Editing a nanobody against a cyanobacterial HTH containing protein

The target, an HTH containing protein from Cyanophyceae (possibly one domain of it): MMKTSKPQQTQATVLKQIRETLSLTQFEFAAKTGISLSTIQRAESGQREPNLSYEQWKKFTSIARQAGFDPEKLPDRLSEKVAI

The starting nanobody, numbered sequentially along the chain: QVQLQESGGGLVQAGGSLRLSCAASGRTFSLLTMGWFRQAPGTEREFVAAILLRSGSTYYADSVKGRFTISIDKAKNTVYLQMNSLKPEDTAVYYCAASRSGLLRYGEKYWGQGTQVTVSS

Here is the predicted structure of the unmutated complex.
């Protein structure tokens, strides 16, 4: 039987939704994007909007496309919570 | 193409439970999200619940949180909606949806035909 391992959620930040859609850990996401683990943690909790370098942005948008997100239609802030 | 077949709807007394099923067939390997929407007469179709197929993460509308549980049986390509503590306000046609995107409300969705759930007082 599948158990709920997390509290029932109504929303998640855009960054968390992209990462979880691909079943990546925060560490794996950091490795693939070059964004530091602490930055990912703060962005996913909604504490702070990350500042991405151009290289980080390019890697992030590649991952976002793999998760079926159009980078041009993402909200202006990656730390913003959105409904699925 | 993906085909969705829903089952499990019906008539139930308030406070009761129902379990909806949605079996996916066809080109299901590229799906990333499945979920449920509902629509009562005179209202817009509204989000109920979703599950991210790879991670198992679940999301719920505020109105059903704590009462409904979405789950998946990956071996059967079937998503379930366990609906407990049903209220007359839950009366609606329930639609299964699936998407190749992690955002179920955006992008191309595949829809089931809908199944009627009626909760009597």
């Amino acid at each position: 039987m599948m158990k709920t391992s997390k509290p029932q959620q109504t929303q998640a930040t855009v960054l968390k939704q992209i990462r979880e859609t691909l079943s990546l850990t925060q560490f794996e996401f950091a490795a693939k994007t070059g964004i530091s683990l602490s930055t990912i943690q703060r962005a996913e909790s909604g504490q702070r909007e990350p500042n991405l370098s151009y290289e980080q942005w390019k890697k992030f948008t590649s991952i976002a496309r793999q998760a079926g997100f159009d980078p041009e239609k993402l909200p202006d802030r990656l730390s913003e919570k959105v409904a699925i | 193409q993906v085909q969705l077949q829903e089952s499990g709807g019906g008539l139930v007394q308030a406070g009761g439970s129902l379990r909806l099923s949605c079996a996916a067939s066809g080109r299901t390997f590229s799906l990333l999200t499945m979920g449920w929407f509902r629509q009562a007469p005179g209202t817009e179709r509204e989000f109920v619940a979703a599950i991210l197929l790879r991670s198992g993460s679940t999301y719920y509308a505020d109105s059903v949180k704590g009462r409904f549980t979405i789950s998946i049986d990956k071996a059967k390509n079937t998503v379930y909606l366990q609906m407990n503590s049903l209220k007359p306000e839950d009366t609606a046609v329930y639609y299964c949806a699936a998407s190749r995107s992690g955002l179920l409300r955006y992008g191309e969705k595949y829809w089931g035909q809908g199944t009627q759930v009626t909760v009597s007082s």

All structures and changes in binding described here are computed predictions, not laboratory measurements.

The first step makes p.Leu32Ser in CDR1 of the binder, and predicted affinity is far lower than for the starting design, which stays the reference. Leu32 rests against target Thr21 and Ala67, whereas the serine variant has no reliable placement on the target. A short polar side chain probably cannot cover these methyl groups as leucine does.

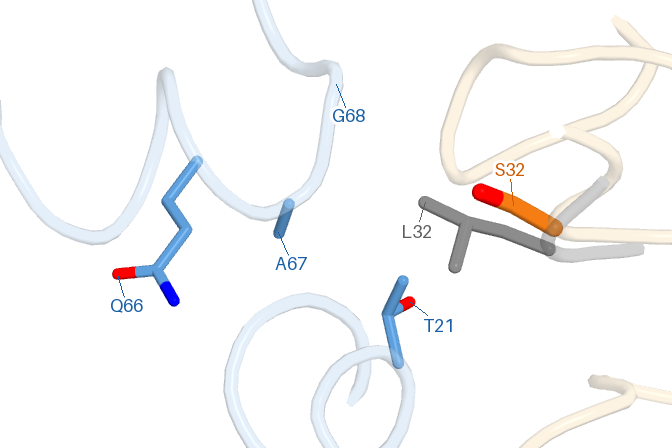
The p.Leu32Ser edit, with the old side chain gray, the new one orange, and target Thr21, Gln66, Ala67 and Gly68 blue. Here and below, any dashes link polar atoms that lie close in one sampled model; the text goes by what most predictions agree on, which may be fewer bonds.

Next, p.Thr58Gln in CDR2 comes with p.Leu103Asn and p.Leu104Ile in CDR3, and the set is predicted to be very helpful. Binder position 58 only grazes target Gln9 either way. Asn103 keeps the leucine's contact with target Phe69 but lets go of Ile84, and binder position 104 loses its faint contact with that same isoleucine. Elsewhere, binder Arg105 gains a hydrogen bond to the target Ile84 backbone, and framework residues Asp62 and Lys65 settle against target Thr10. The gain may come from this better seating, though no single edit can be credited. All three are carried forward in the new reference.

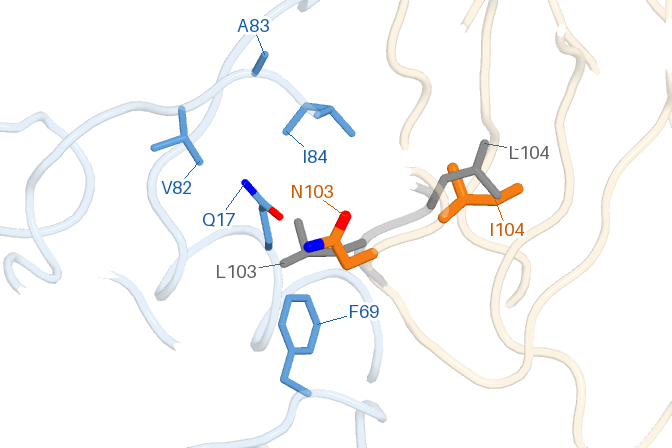
The p.Leu103Asn and p.Leu104Ile edits near target Gln17, Phe69 and Ile84.

With p.Arg54Lys, p.Ser55Asn and p.Arg105Ser, predicted affinity is much lower. The new CDR2 residues keep the main contacts of the old, Lys54 with target Leu22 and Asn55 with the target Glu20 backbone, although packing on target Ser23 goes. Ser105 loses the arginine's hold on target Ile84, and the binder shifts, breaking the hydrogen bond from its Ser57 to target Glu20. The missing arginine is a plausible cause, but is not isolated here.

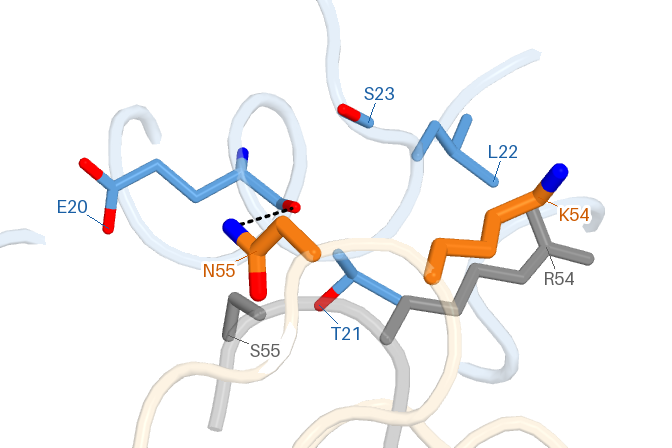
The p.Arg54Lys and p.Ser55Asn edits beside target Glu20 to Ser23.

Combining p.Arg54Lys and p.Ser55Thr with the reversion p.Asn103Leu is predicted to be very harmful. In the reference, these positions meet target Leu22, Glu20, Ser23 and Phe69. The variant yields no trustworthy complex, so the contacts cannot say which edit matters.

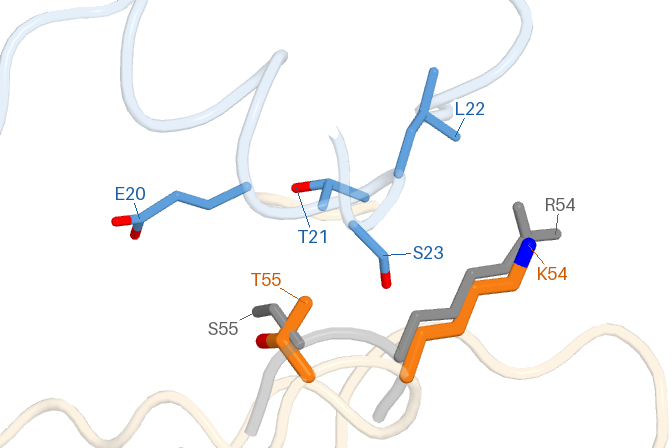
The p.Ser55Thr and p.Arg54Lys edits with target Glu20 to Ser23.

A step confined to CDR3, p.Arg100Glu with p.Gly102Ser and p.Asn103Met, gives far lower predicted affinity. Beforehand, binder Arg100 brushes target Ala67 and Gly68, Gly102 makes a backbone-to-backbone hydrogen bond with target Ala67, and Asn103 lies on target Phe69. Afterwards the placement is uncertain. The close backbone approach at the glycine looks the easiest of these to disturb.

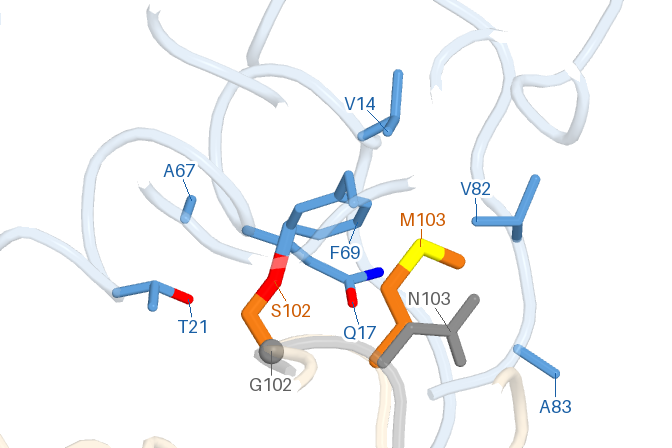
The p.Gly102Ser and p.Asn103Met edits among target Gln17, Thr21, Ala67 and Phe69.

The edits p.Leu32Gln, p.Ser57Asn and p.Tyr59Phe are together predicted to be strongly harmful. Binder Ser57 and Tyr59 both hydrogen-bond to target Glu20, and neither replacement does. Gln32 bonds to the binder's own Leu52 backbone instead of covering target Thr21 and Ala67. The nanobody docks differently, with Phe59 against target Tyr54, perhaps because polar and nonpolar anchors go at once.

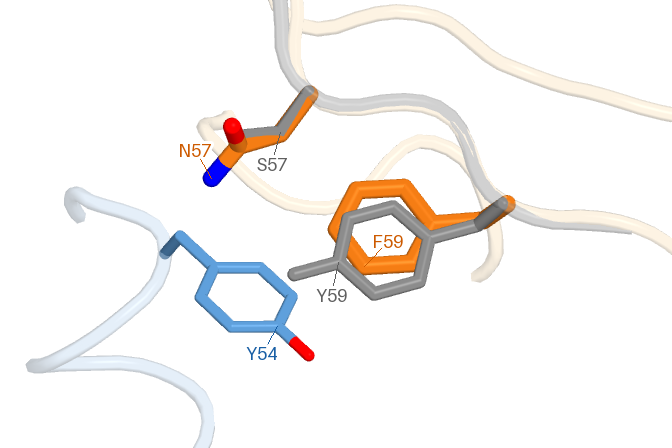
The p.Tyr59Phe and p.Ser57Asn edits with target Tyr54, the old binder overlaid on the new pose.

On its own, p.Gly102Arg makes predicted affinity much lower. Glycine lets the CDR3 backbone bond directly to that of target Ala67, and with arginine no convincing binding mode emerges. There is probably little room for a long, charged side chain where the chains come so close.

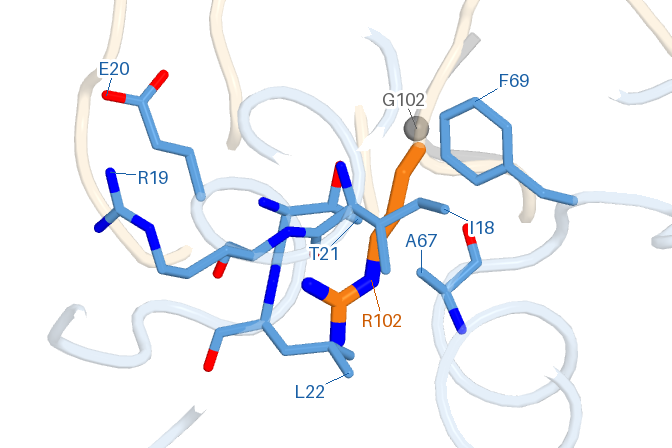
The p.Gly102Arg edit overlaid on the earlier pose, with target Ile18 to Leu22, Ala67 and Phe69.

The step that makes p.Ser55Thr, p.Tyr59Trp and p.Ser101Lys is predicted to be very harmful, and leaves the complex poorly defined. Binder Tyr59 normally fits among target Gln9, Ala12 and Ile84 while bonding to Glu20, and the serines bond to the backbone at target Glu20 and Gly68. Every replacement is larger, so crowding is a reasonable guess.

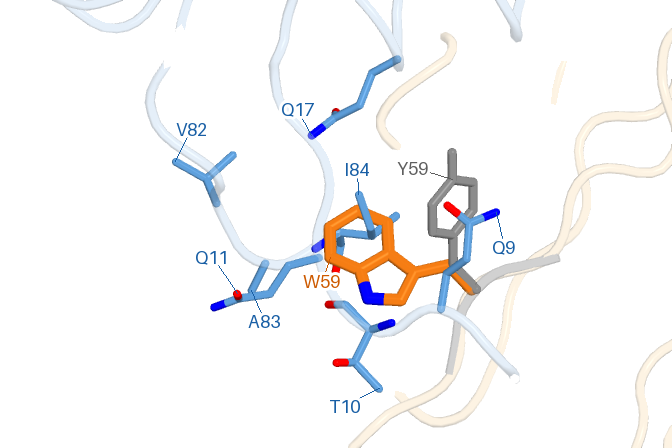
The p.Tyr59Trp edit on the earlier pose, near target Gln9, Gln17 and Ile84.

Predicted affinity is far lower with p.Gly102Leu. No dependable arrangement replaces the one that joined the glycine to the backbone of target Ala67. Since leucine is neutral, charge alone is unlikely to explain the arginine result.

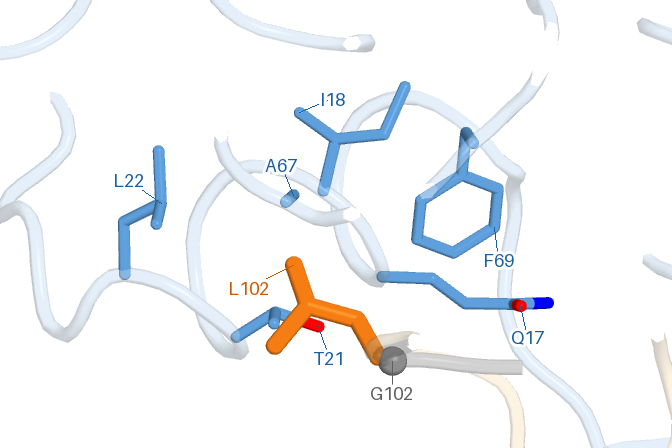
The p.Gly102Leu edit on the earlier pose, with target Ile18, Thr21, Ala67 and Phe69.

In CDR2, p.Ser55Arg is predicted to be harmful, though less severely. The serine bonds to the backbone of target Glu20 and touches Ser23. Arginine instead lies along Glu20 and forms a salt bridge with it, but also comes near target Arg19. That repulsion and the lost backbone bond may outweigh the new ion pair.

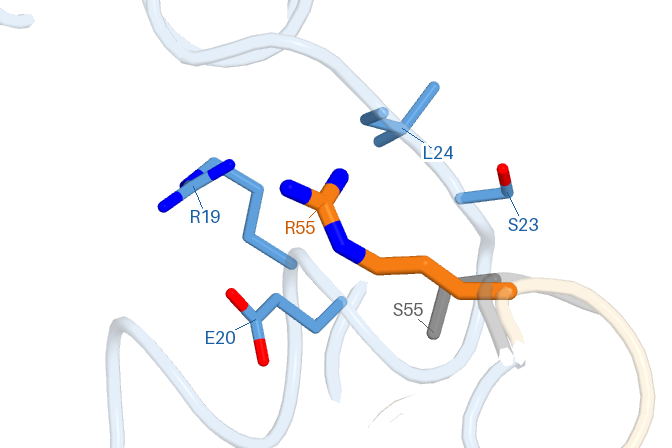
The p.Ser55Arg edit beside target Arg19, Glu20, Ser23 and Leu24.

Taken together, p.Ser57Ala, p.Arg100Lys and p.Gly102Ile give much lower predicted affinity and no reliable docking. Alanine removes the hydroxyl that bonds to target Glu20, and isoleucine adds bulk where the loop meets target Ala67. Either could be enough, while lysine keeps the charge at a marginal contact.

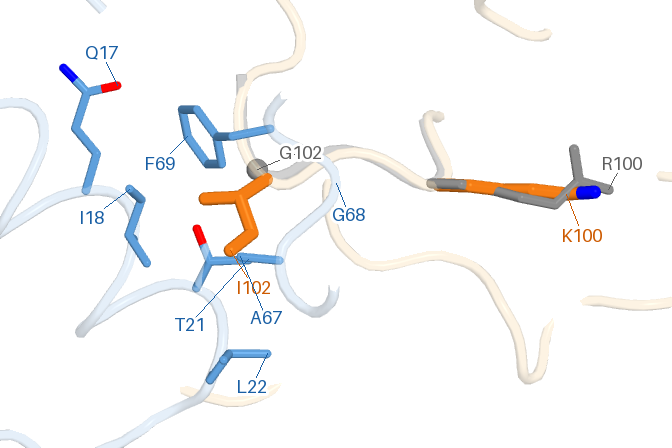
The p.Gly102Ile and p.Arg100Lys edits on the earlier pose, near target Thr21 and Ala67 to Phe69.

Tried alone, p.Gly102Ser is predicted to be very harmful. Even this small addition at the backbone link to target Ala67 leaves the binder without a clear placement, and it could account for the earlier CDR3 triple that contained it. The site seems to need either glycine's lack of a side chain or a backbone conformation that other residues adopt poorly.

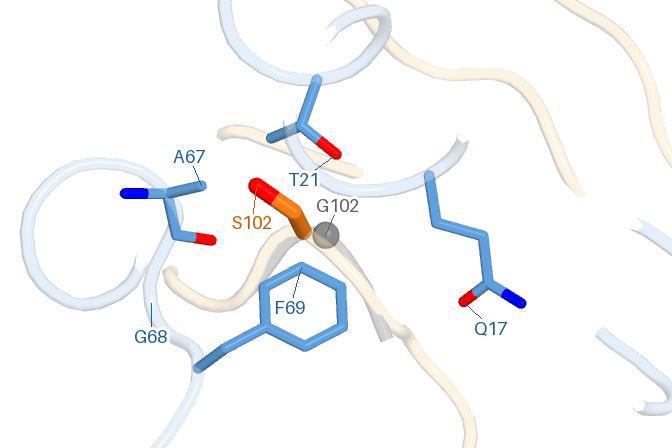
The p.Gly102Ser edit on the earlier pose, with target Gln17, Thr21 and Ala67 to Phe69.

For p.Leu32Tyr, p.Ser57Arg and p.Asn103His, predicted affinity is far lower. Larger residues replace those meeting target Thr21 and Ala67, Glu20, and Phe69. They may overfill the interface, but the modelled complex is too uncertain to show where.

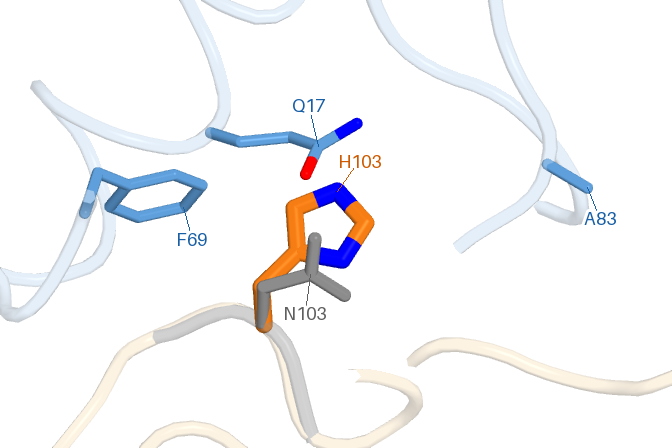
The p.Asn103His edit on the earlier pose, near target Gln17, Phe69 and Ala83.

The set p.Ser101Met, p.Asn103Ser and p.Arg105Leu is predicted to be strongly harmful, with no settled binding mode. Methionine and leucine cannot make the side-chain hydrogen bonds that binder Ser101 and Arg105 offer the backbone at target Gly68 and Ile84. Those losses are likely contributors, and the residue facing target Phe69 shrinks as well.

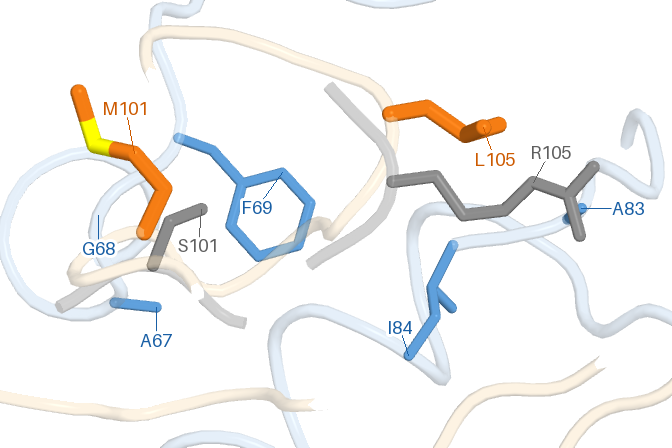
The p.Arg105Leu and p.Ser101Met edits with target Gly68, Phe69, Ala83 and Ile84.

With p.Gln58Thr, p.Ser101Gly and p.Ile104Phe, predicted affinity comes out much lower. Binder Thr58 has no lasting target contact, Gly101 loses the serine's bond to target Gly68, and Phe104 reaches target Ile84. The nanobody shifts, so that its Asn103 bonds to target Gln17 while its Ser57 releases target Glu20 and its Tyr59 leaves target Ala12. The new contacts apparently do not repay the lost ones.

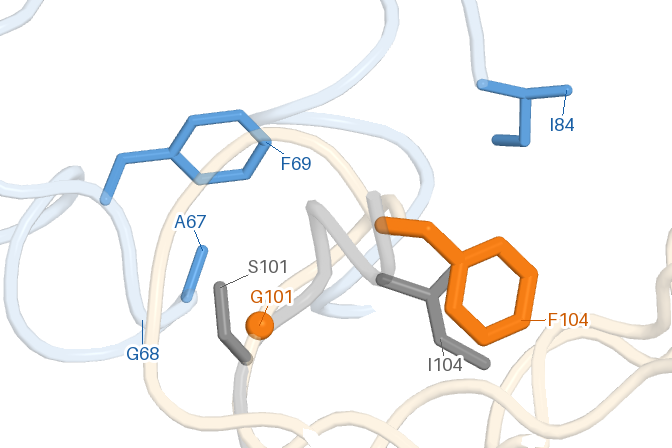
The p.Ser101Gly and p.Ile104Phe edits near target Ala67 to Phe69 and Ile84.

The single edit p.Arg105Met is predicted to be very harmful. Methionine still lies against target Ile84 but lacks the hydrogen bond to its backbone. The binder slides, with its Tyr59 trading target Gln9 and Ala12 for Thr10. This suggests that arginine's charged, hydrogen-bonding tip helps position the nanobody in a way that packing alone cannot.

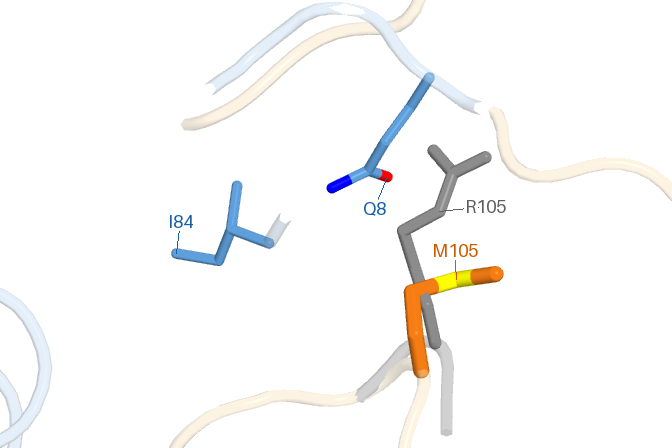
The p.Arg105Met edit with target Gln8 and Ile84, the old binder overlaid on the new pose.

Predicted affinity is far lower after p.Leu52Tyr in CDR2. The leucine sits against target Glu20, and the tyrosine variant cannot be placed with confidence. A large ring may disrupt the hydrogen bonds that neighbouring binder residues make to that glutamate.

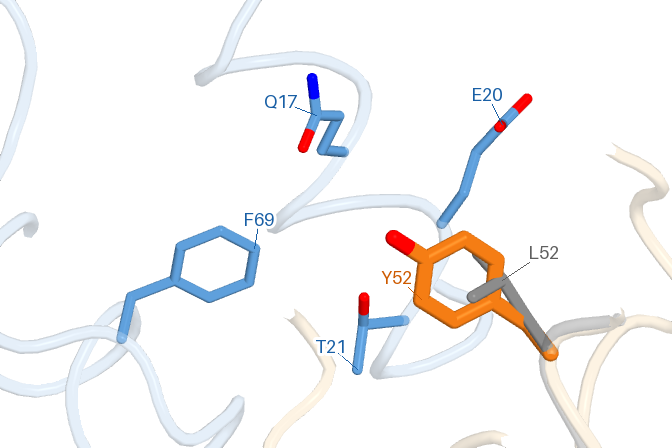
The p.Leu52Tyr edit on the earlier pose, with target Gln17, Glu20, Thr21 and Phe69.

In CDR3, p.Arg100Met is predicted to be helpful, and it joins the reference. Arginine only skims target Ala67 and Gly68, and methionine skims just Gly68, so the contacts do not explain the gain. An effect on loop shape or charge is possible.

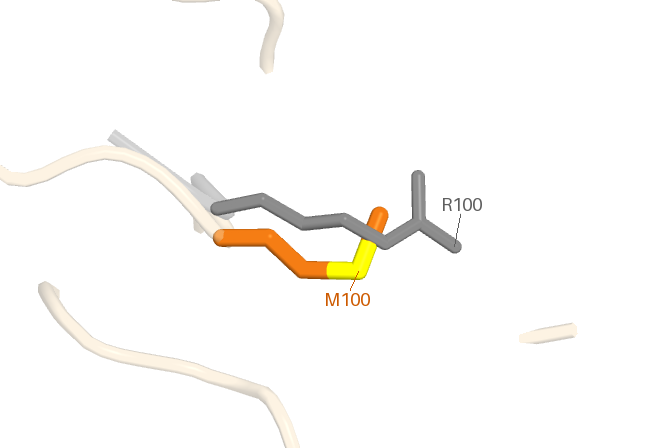
The p.Arg100Met edit, with no target residue close enough to be drawn.

Adding p.Tyr106Glu gives higher predicted affinity, and this edit is also kept. Neither side chain has a persistent contact with the target, so any effect is presumably indirect. Like the previous edit it makes CDR3 less positive, but the contacts do not establish that as the reason.

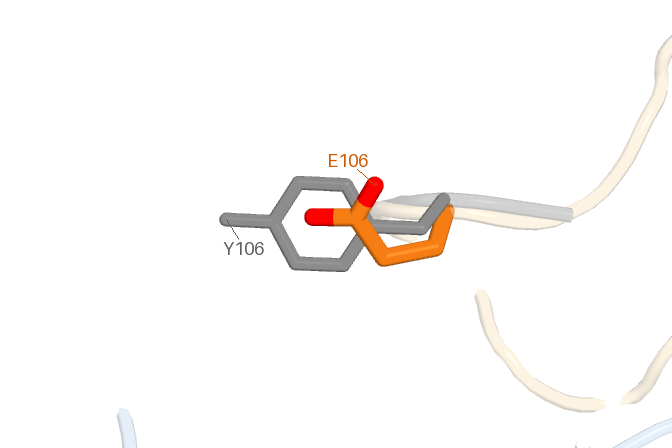
The p.Tyr106Glu edit, with no target residue near enough to appear.

The best design overall carries p.Thr58Gln, p.Arg100Met, p.Leu103Asn, p.Leu104Ile and p.Tyr106Glu. Its predicted affinity is far higher than that of the start, and its interface is modelled with confidence.

Its sequence is: QVQLQESGGGLVQAGGSLRLSCAASGRTFSLLTMGWFRQAPGTEREFVAAILLRSGSQYYADSVKGRFTISIDKAKNTVYLQMNSLKPEDTAVYYCAASMSGNIREGEKYWGQGTQVTVSS

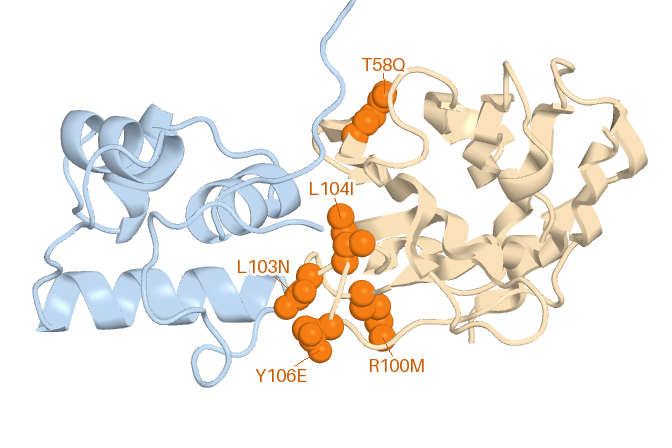
The whole final complex, with the target pale blue, the binder pale orange and the side chains that differ from the start as orange spheres.

The predictions favor a binder that surrounds target Glu20 with hydroxyl groups from Ser55, Ser57 and Tyr59, supported by a leucine at 52. They also favor nonpolar Leu32 over target Thr21 and Ala67. In CDR3 they favor Ser101 bonding to the target Gly68 backbone, glycine at 102 against target Ala67, and Arg105 bonding to the backbone at the target's C-terminal end, at Ala83 in the final model. Binder Asn103 on target Phe69, binder Phe47 and Ile104 on target Ile84, and framework contacts along target Gln8 to Thr10 extend the interface.

The changes to avoid, on these predictions, are a side chain at binder position 102, a small polar residue at 32, a large ring at 52, arginine at 55 near target Arg19, and loss of the hydrogen-bonding tip at 105. The predicted gains come from edits that leave those anchors intact and fall mostly at positions with little direct contact.